# Changing a nanobody against the Francisellaceae 13 kDa major membrane protein

The binder covers a patch of the 13 kDa major membrane protein where a helix lies beside a strand, mixing hydrophobic side chains, charged groups and exposed backbone. Nothing here is measured: structures and outcomes are all predictions.

Target sequence, possibly a single domain: MMTLQEEKIQAPVFFKEYVKGRFILNIGEYNHPLILSATQVLEYQDKIDDIQSIKKSHLDLILATNPEIILIGTGEKQLLPPLEIINQIAKAGKSVDFMASDTACKTYNLLVNENRNVSCIII

Starting nanobody (VHH): QVKLQESGGGLVQPGESLTLSCAVSVRDFSNFAMGWYRQAPGKQREMVASIIGQFITKYLDSVKGRFTVSRDNTKNTVKLQMNSLKPEDTAIYYCNALDLSSFEEYYYWGQGTQVTVSS

In silico complex, binder last:
């Protein structure tokens, strides 16, 4: 039997805790939605409140990291991102997975611990 | 309670194909990381393929390009398409699930299905 243990994560950035409105990472605490690459938190200008607030400027940030994997945490519930966001990612030759944000945080941790090139937006 | 039931194993000749299927009894299937593991006699169980969401996949190097994992969240099923089978693929294949939304990140296992590739 194997269990996921966050203390064993060997990555520059990973989640320690998620509660709605707050993200606790190994590198600090944040009280707003995050944009991450596999190695860092990315700063962004346009405010994100919910899944409908995601804009091209946010996608440009994650696409610039040339990710293998794109992940969207949609908040407390799994929601469908706007179709134009999905289409823009597909136009760049990428695919996107989306899920509730608590699941997305744990998925991100698994991926960075496996040295996968993941970038994500988590609300 | 999570229940997993594998099907599709059997005896085949080298170069042939099989499709394994795993029916998963859960209410929030999309929150699960799903995987296929195998165990040959005298060997440790090894990960063969895994899938999170629709597109996040991982494969054992020796099966990459021959095996494809996929899932159907509307039917709560995971499939492993195994092409170009070789005698070294002979093993019991297990479906496995990990709940990524649970405080208890616990692996759930099926009973396994035998795949035998004649030598």
């Amino acid at each position: 039997m194997m269990t996921l243990q966050e203390e064993k994560i060997q990555a520059p950035v990973f989640f320690k805790e998620y509660v709605k409105g707050r993200f606790i990472l190994n590198i600090g605490e944040y009280n707003h939605p995050l944009i991450l690459s596999a190695t860092q938190v990315l700063e962004y200008q346009d405010k994100i409140d919910d899944i409908q607030s995601i804009k091209k400027s946010h996608l440009d940030l994650i696409l610039a990291t040339n990710p293998e994997i794109i992940l969207i945490g949609t908040g407390e519930k799994q929601l469908l991102p706007p179709l134009e966001i999905i289409n823009q990612i597909a136009k760049a030759g990428k695919s996107v997975d989306f899920m509730a944000s608590d699941t997305a945080c744990k998925t991100y941790n698994l991926l960075v611990n496996e040295n996968r090139n993941v970038s994500c937006i988590i609300i | 309670q999570v229940k997993l039931q594998e099907s599709g194993g059997g005896l085949v000749q080298p170069g042939e194909s099989l499709t394994l299927s795993c029916a998963v009894s859960v209410r929030d299937f999309s929150n699960f990381a799903m995987g296929w593991y195998r165990q040959a006699p005298g060997k440790q169980r090894e990960m063969v393929a895994s899938i999170i969401g629709q597109f996040i996949t991982k494969y054992l190097d020796s099966v990459k390009g021959r095996f494809t994992v996929s899932r159907d969240n509307t039917k709560n099923t995971v499939k492993l398409q195994m092409n170009s089978l070789k005698p070294e693929d002979t093993a019991i294949y297990y479906c496995n699930a990990l709940d990524l939304s649970s405080f208890e990140e616990y692996y759930y296992w099926g009973q396994g299905t035998q795949v035998t590739v004649s030598s």

Numbering runs sequentially along each chain, without an antibody scheme. Each step changes a binder residue in the parent, the best design so far.

## Step 1: I56V

Q: I56 in CDR2 rests against target I69, D97 and L111, and its backbone hydrogen-bonds to D97. Would I56V be predicted to bind less well than the parent?

A: Yes, less well, so I56 stays. Valine keeps the hydrogen bond but no longer packs against D97, and the pose shifts. The shorter side chain probably underfills the site.

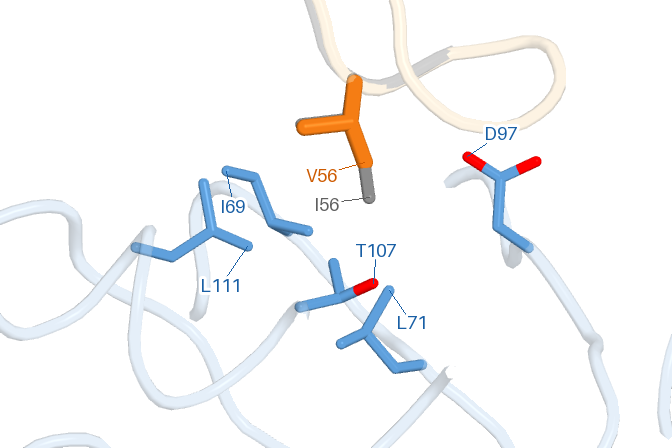
I56V near target I69, D97 and L111, with the old side chain gray, the new orange and target residues blue. In every panel, a dashed line is a polar contact in that particular model; the text follows the consensus of the predictions, so the two can differ.

## Step 2: A33G

Q: A33 in CDR1 has no lasting target contact. Should I expect A33G to leave predicted binding intact, or change it?

A: Change it, for the better, and A33G joins the parent. Glycine makes no contact either, but CDR3 adjusts: binder F103 meets target E17, and binder L100 packs against target K106, whose backbone hydrogen-bond partner switches from L100 to binder E104. Removing the methyl may let CDR3 settle differently.

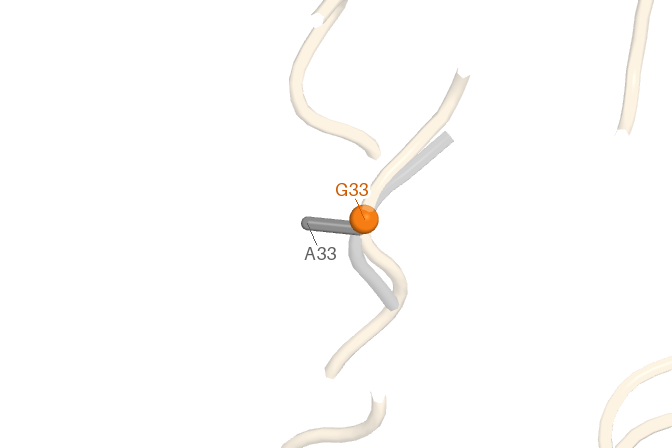
A33G, with no target residue close enough to draw.

## Step 3: K58Y

Q: K58 in CDR2 forms a salt bridge with target E114. Does K58Y weaken predicted binding?

A: Yes, it does, so K58 stays. Tyrosine finds no steady partner, and losing the charge pair is the likely cost.

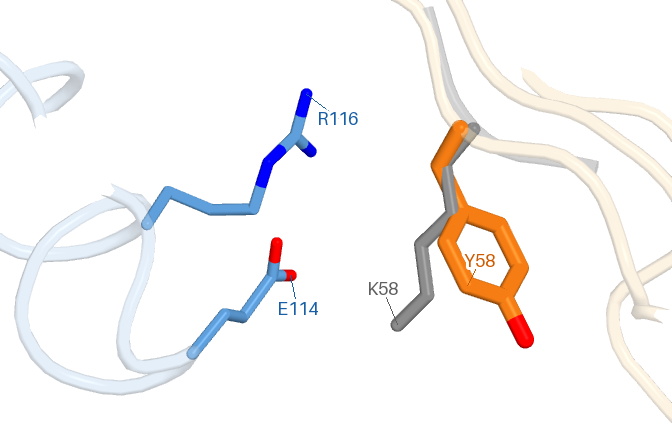
K58Y near target E114 and R116.

## Step 4: Y107H

Q: Y107 in CDR3 makes no steady target contact. Does Y107H favour or disfavour predicted binding?

A: Neither, it seems, and the parent stands. Histidine also stays clear, so there is probably little to gain or lose.

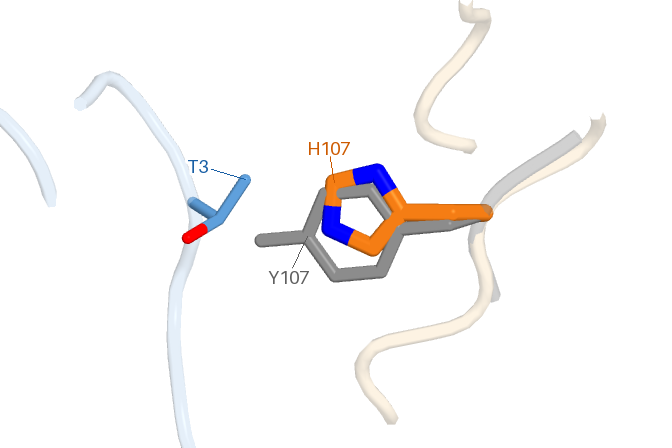
Y107H near target T3.

## Step 5: F103M

Q: F103 in CDR3 lies against target F15, K16, E17 and K106. Is the F103M variant predicted to be stronger than the parent, or weaker?

A: Neither; it is about equivalent, and F103 stays. Methionine only grazes target E6, F15, K16, K106 and N109, suggesting that the ring's packing is dispensable.

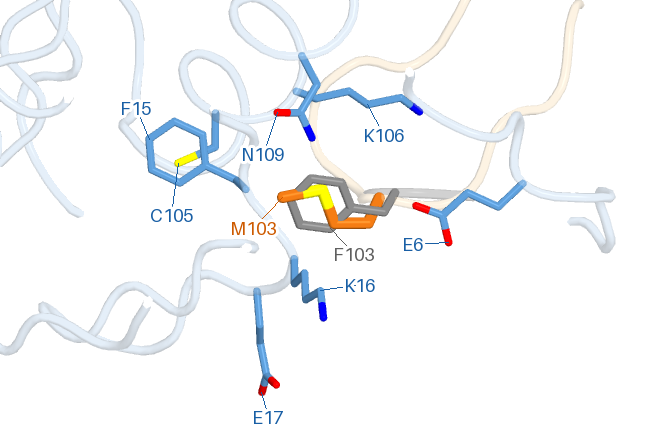
F103M near target F15, K16, E17 and K106.

## Step 6: F103K

Q: In the model, does F103K, replacing that same ring with a charged chain, tighten or loosen the complex?

A: Neither appreciably, so the parent stands. Lysine brushes target M1, T3 and K106, and binder N31 loses its hydrogen bond to target T103. The contacts do not explain why these losses cost so little.

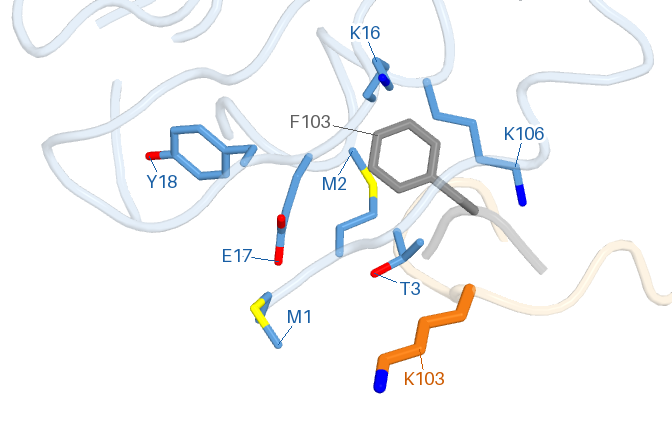
F103K near target M1, T3 and K106.

## Step 7: E105D

Q: E105 in CDR3 leans against target Q5. Would E105D be predicted to bind less well than the parent?

A: No, it would bind better, and E105D joins A33G in the parent. Aspartate forms a salt bridge with target K106, which also gains a backbone hydrogen bond with binder F103. The shorter side chain probably places its polar end better for that lysine.

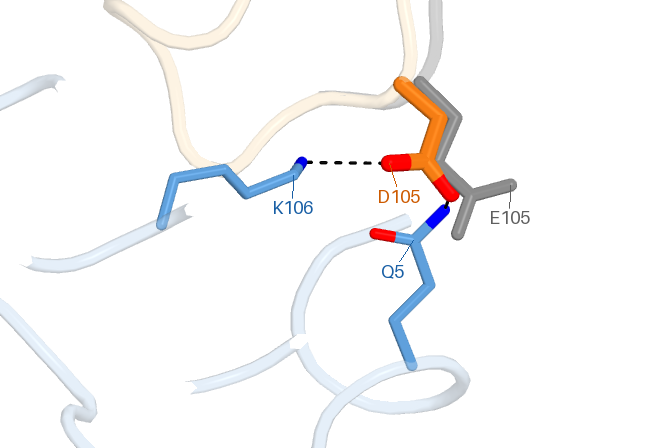
E105D near target Q5 and K106.

## Step 8: K58R

Q: Binder K58 pairs with target E114. Should I expect K58R to leave predicted binding intact, or change it?

A: Leave it intact, and K58 stays. Arginine keeps the salt bridge and also packs against E114. Given the tyrosine result, positive charge seems to be what matters.

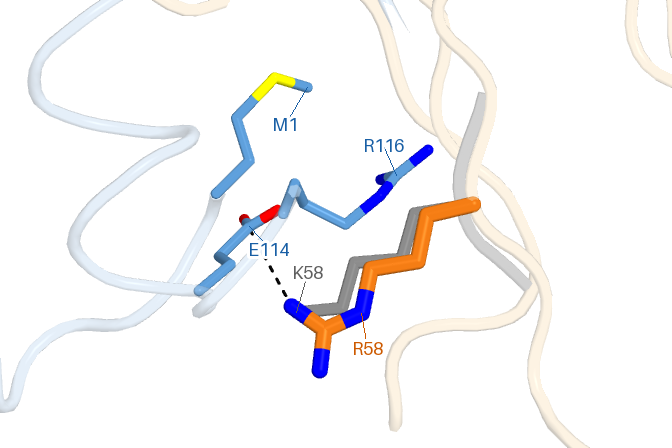
K58R near target E114 and R116.

## Step 9: N31T

Q: N31 in CDR1 hydrogen-bonds to target T103. Does N31T make this a weaker binder in the model?

A: Not weaker, just equivalent; N31 stays. Threonine only skims T103, and binder S102 loses its backbone hydrogen bond to target K106. Neither bond appears essential.

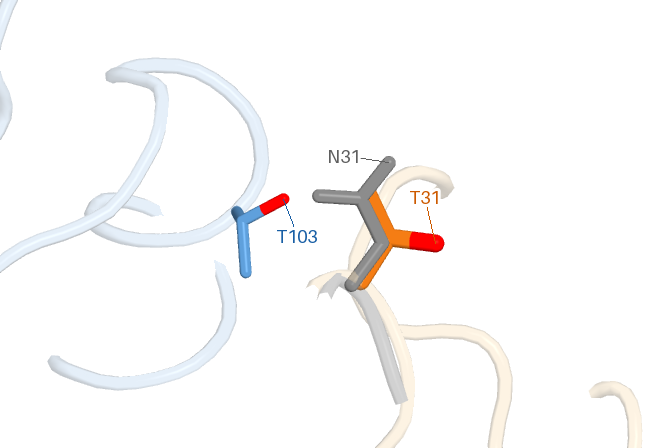
N31T near target T103.

## Step 10: D105N

Q: Binder D105 forms a salt bridge with target K106. Does D105N favour or disfavour predicted binding?

A: Neither, it seems, so D105 stays. Asparagine hydrogen-bonds to K106, and both packs against target Q5 and hydrogen-bonds to its backbone. Binder L98, F103 and Y106 gain packing with target L110, Y18 and M2, respectively. These gains may offset the lost charge.

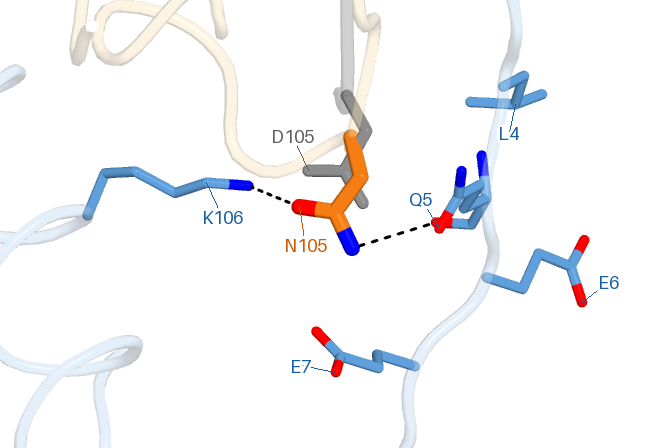
D105N near target Q5 and K106.

## Step 11: L100N

Q: L100 in CDR3 nestles against T103 and K106 on the target helix. Is the L100N variant predicted to be stronger than the parent, or weaker?

A: Much weaker, so L100 stays. Asparagine makes only faint contact with the helix. Binder F103 and E104 lose their backbone hydrogen bonds to target K106, and binder F55 leaves target V96. A polar amide probably cannot replace leucine's packing against the threonine methyl and lysine's carbon chain.

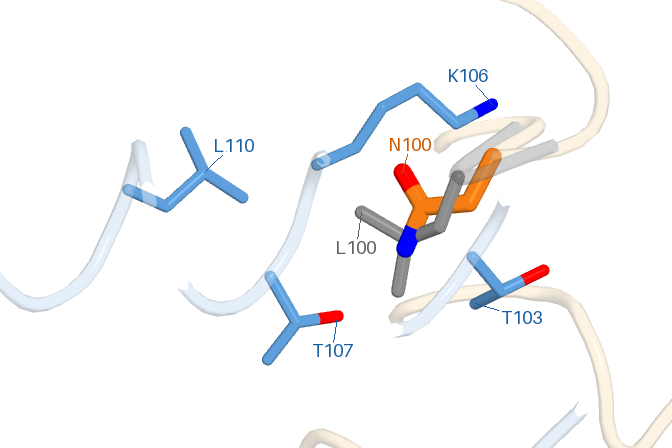
L100N near target T103, K106 and T107.

## Step 12: L100M

Q: In the model, does L100M, at that same contact with target T103 and K106, tighten or loosen the complex?

A: It loosens the complex, and L100 stays. Methionine keeps both contacts and reaches target T107 and L110, while a backbone hydrogen bond to target K106 moves from binder F103 to D99. Despite touching more, the flexible chain may brace the loop less well than branched leucine.

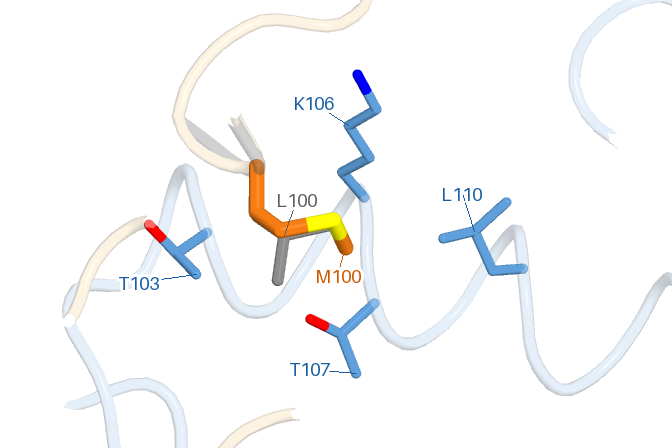
L100M near target T103, K106, T107 and L110.

## Step 13: S101L

Q: S101 in CDR3 only brushes target D102 and T103. Would S101L be predicted to bind less well than the parent?

A: No, about as well; S101 stays. Leucine's contact is just as light, suggesting an exposed position. Binder L98 gains packing with target L110, while binder S30 loses its hydrogen bond to target Q78.

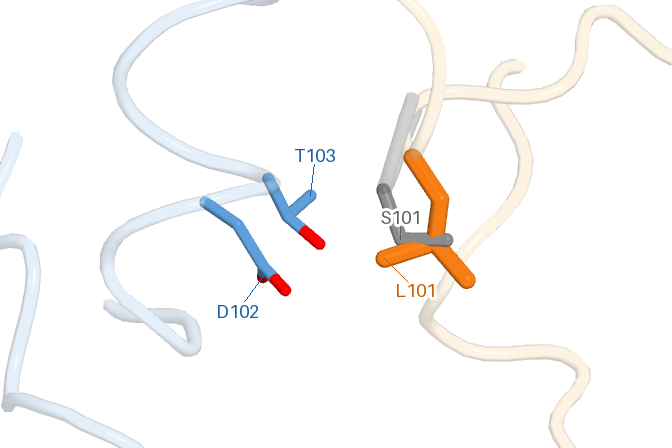
S101L near target D102 and T103.

## Step 14: L100F

Q: Binder L100 sits against target T103 and K106. Should I expect L100F to leave predicted binding intact, or change it?

A: Change it, much for the worse, so L100 stays. Phenylalanine meets target T103 and L110 and makes a backbone hydrogen bond to K106, but binder F103 leaves target F15, K16 and C105. The bulky ring may displace the loop; hydrophobicity alone seems insufficient.

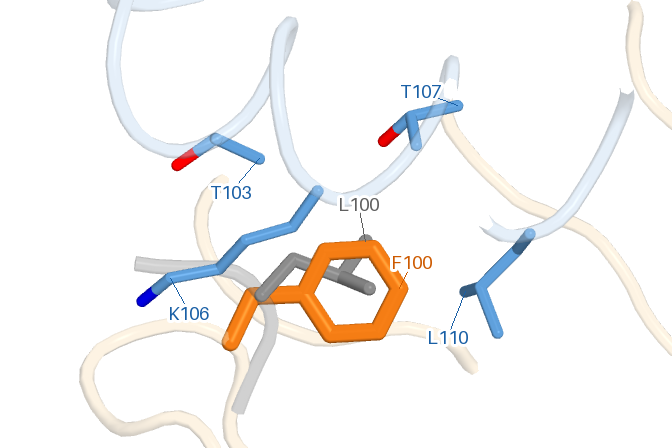
L100F near target T103, K106 and L110.

## Step 15: D105Y

Q: Binder D105 pairs with target K106. Does D105Y weaken predicted binding?

A: Yes, greatly, and D105 stays. Tyrosine lies against target E7 and L110 and bonds backbone to backbone with Q5, while binder Y106 and Y107 engage the target's N-terminus. However, target K106 loses both the salt bridge and its backbone hydrogen bond with binder F103. Since neutral asparagine is tolerated, bulk and lost bonding to K106 are likelier causes than charge alone.

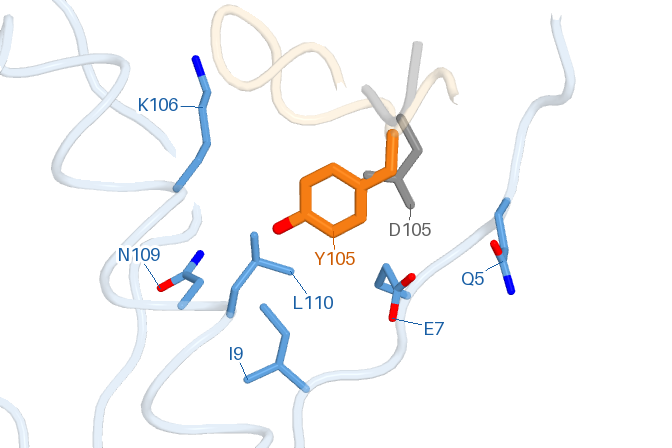
D105Y near target Q5, E7, K106 and L110.

## Step 16: I56L

Q: Binder I56 fits against target I69, D97 and L111, with a backbone hydrogen bond to D97. Does I56L favour or disfavour predicted binding?

A: It strongly disfavours it, so I56 stays. Leucine retains only the I69 contact. Binder F55 leaves target V96, and binder T57 loses its backbone hydrogen bond to target R116. Together with valine's result, this suggests the site needs both isoleucine's size and its branching next to the backbone.

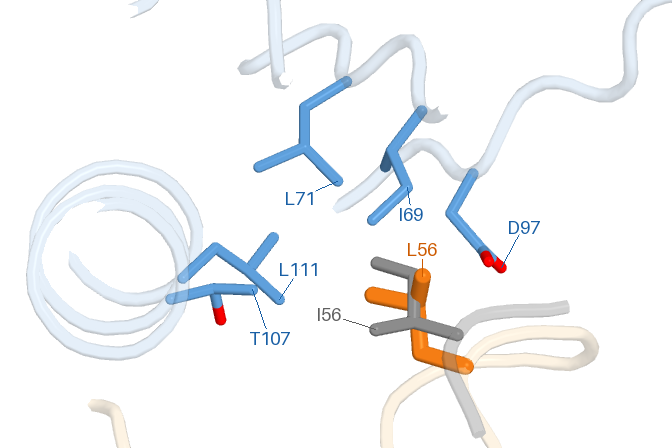
I56L near target I69, D97 and L111.

## Step 17: S101R

Q: Binder S101 lightly touches target D102 and T103. Is the S101R variant predicted to be stronger than the parent, or weaker?

A: Neither; it is about equivalent, and S101 stays. Arginine forms no salt bridge with target D102, again suggesting an exposed position. Binder S102 and E104 lose backbone hydrogen bonds to target K106 at no evident cost.

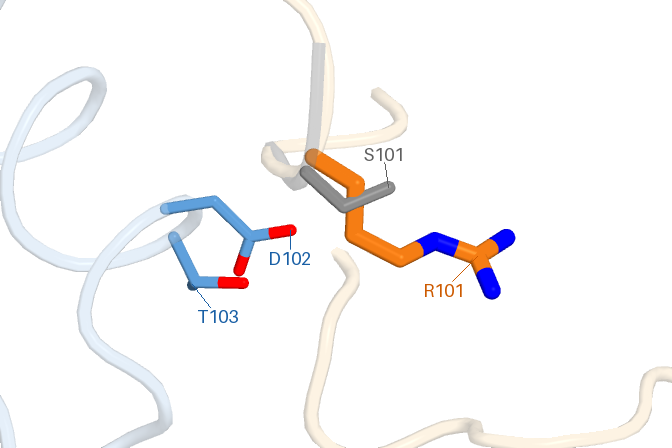
S101R near target D102 and T103.

## The resulting design

The best design is A33G+E105D, predicted to bind far better than the start, with a confidently modelled interface.

Final sequence: QVKLQESGGGLVQPGESLTLSCAVSVRDFSNFGMGWYRQAPGKQREMVASIIGQFITKYLDSVKGRFTVSRDNTKNTVKLQMNSLKPEDTAIYYCNALDLSSFEDYYYWGQGTQVTVSS

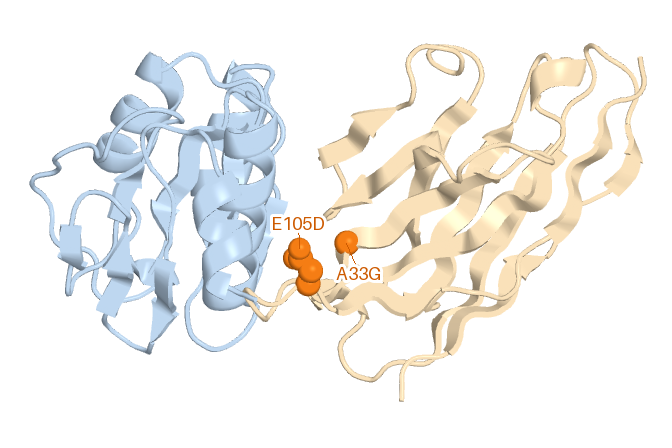
The whole final complex, with the target pale blue, the binder pale orange and the changed positions, A33G+E105D, as orange spheres.

## What this target wants

In CDR2, the predictions favor isoleucine at 56 against target I69 and L111, and lysine or arginine at 58 facing target E114. Binder Q54, F55 and I56 make backbone hydrogen bonds to target D97, though 54 and 55 are untested.

In CDR3, they favor leucine at 100 against the helix and a short polar residue, aspartate or asparagine, at 105 to engage target K106. Glycine at 33 in CDR1 appears to help indirectly. Binder positions 31, 101, 103 and 107 tolerate the changes tried.

The predictions argue against valine or leucine at 56, tyrosine at 58 or 105, and asparagine, methionine or phenylalanine at 100, even where the replacement touches more of the target.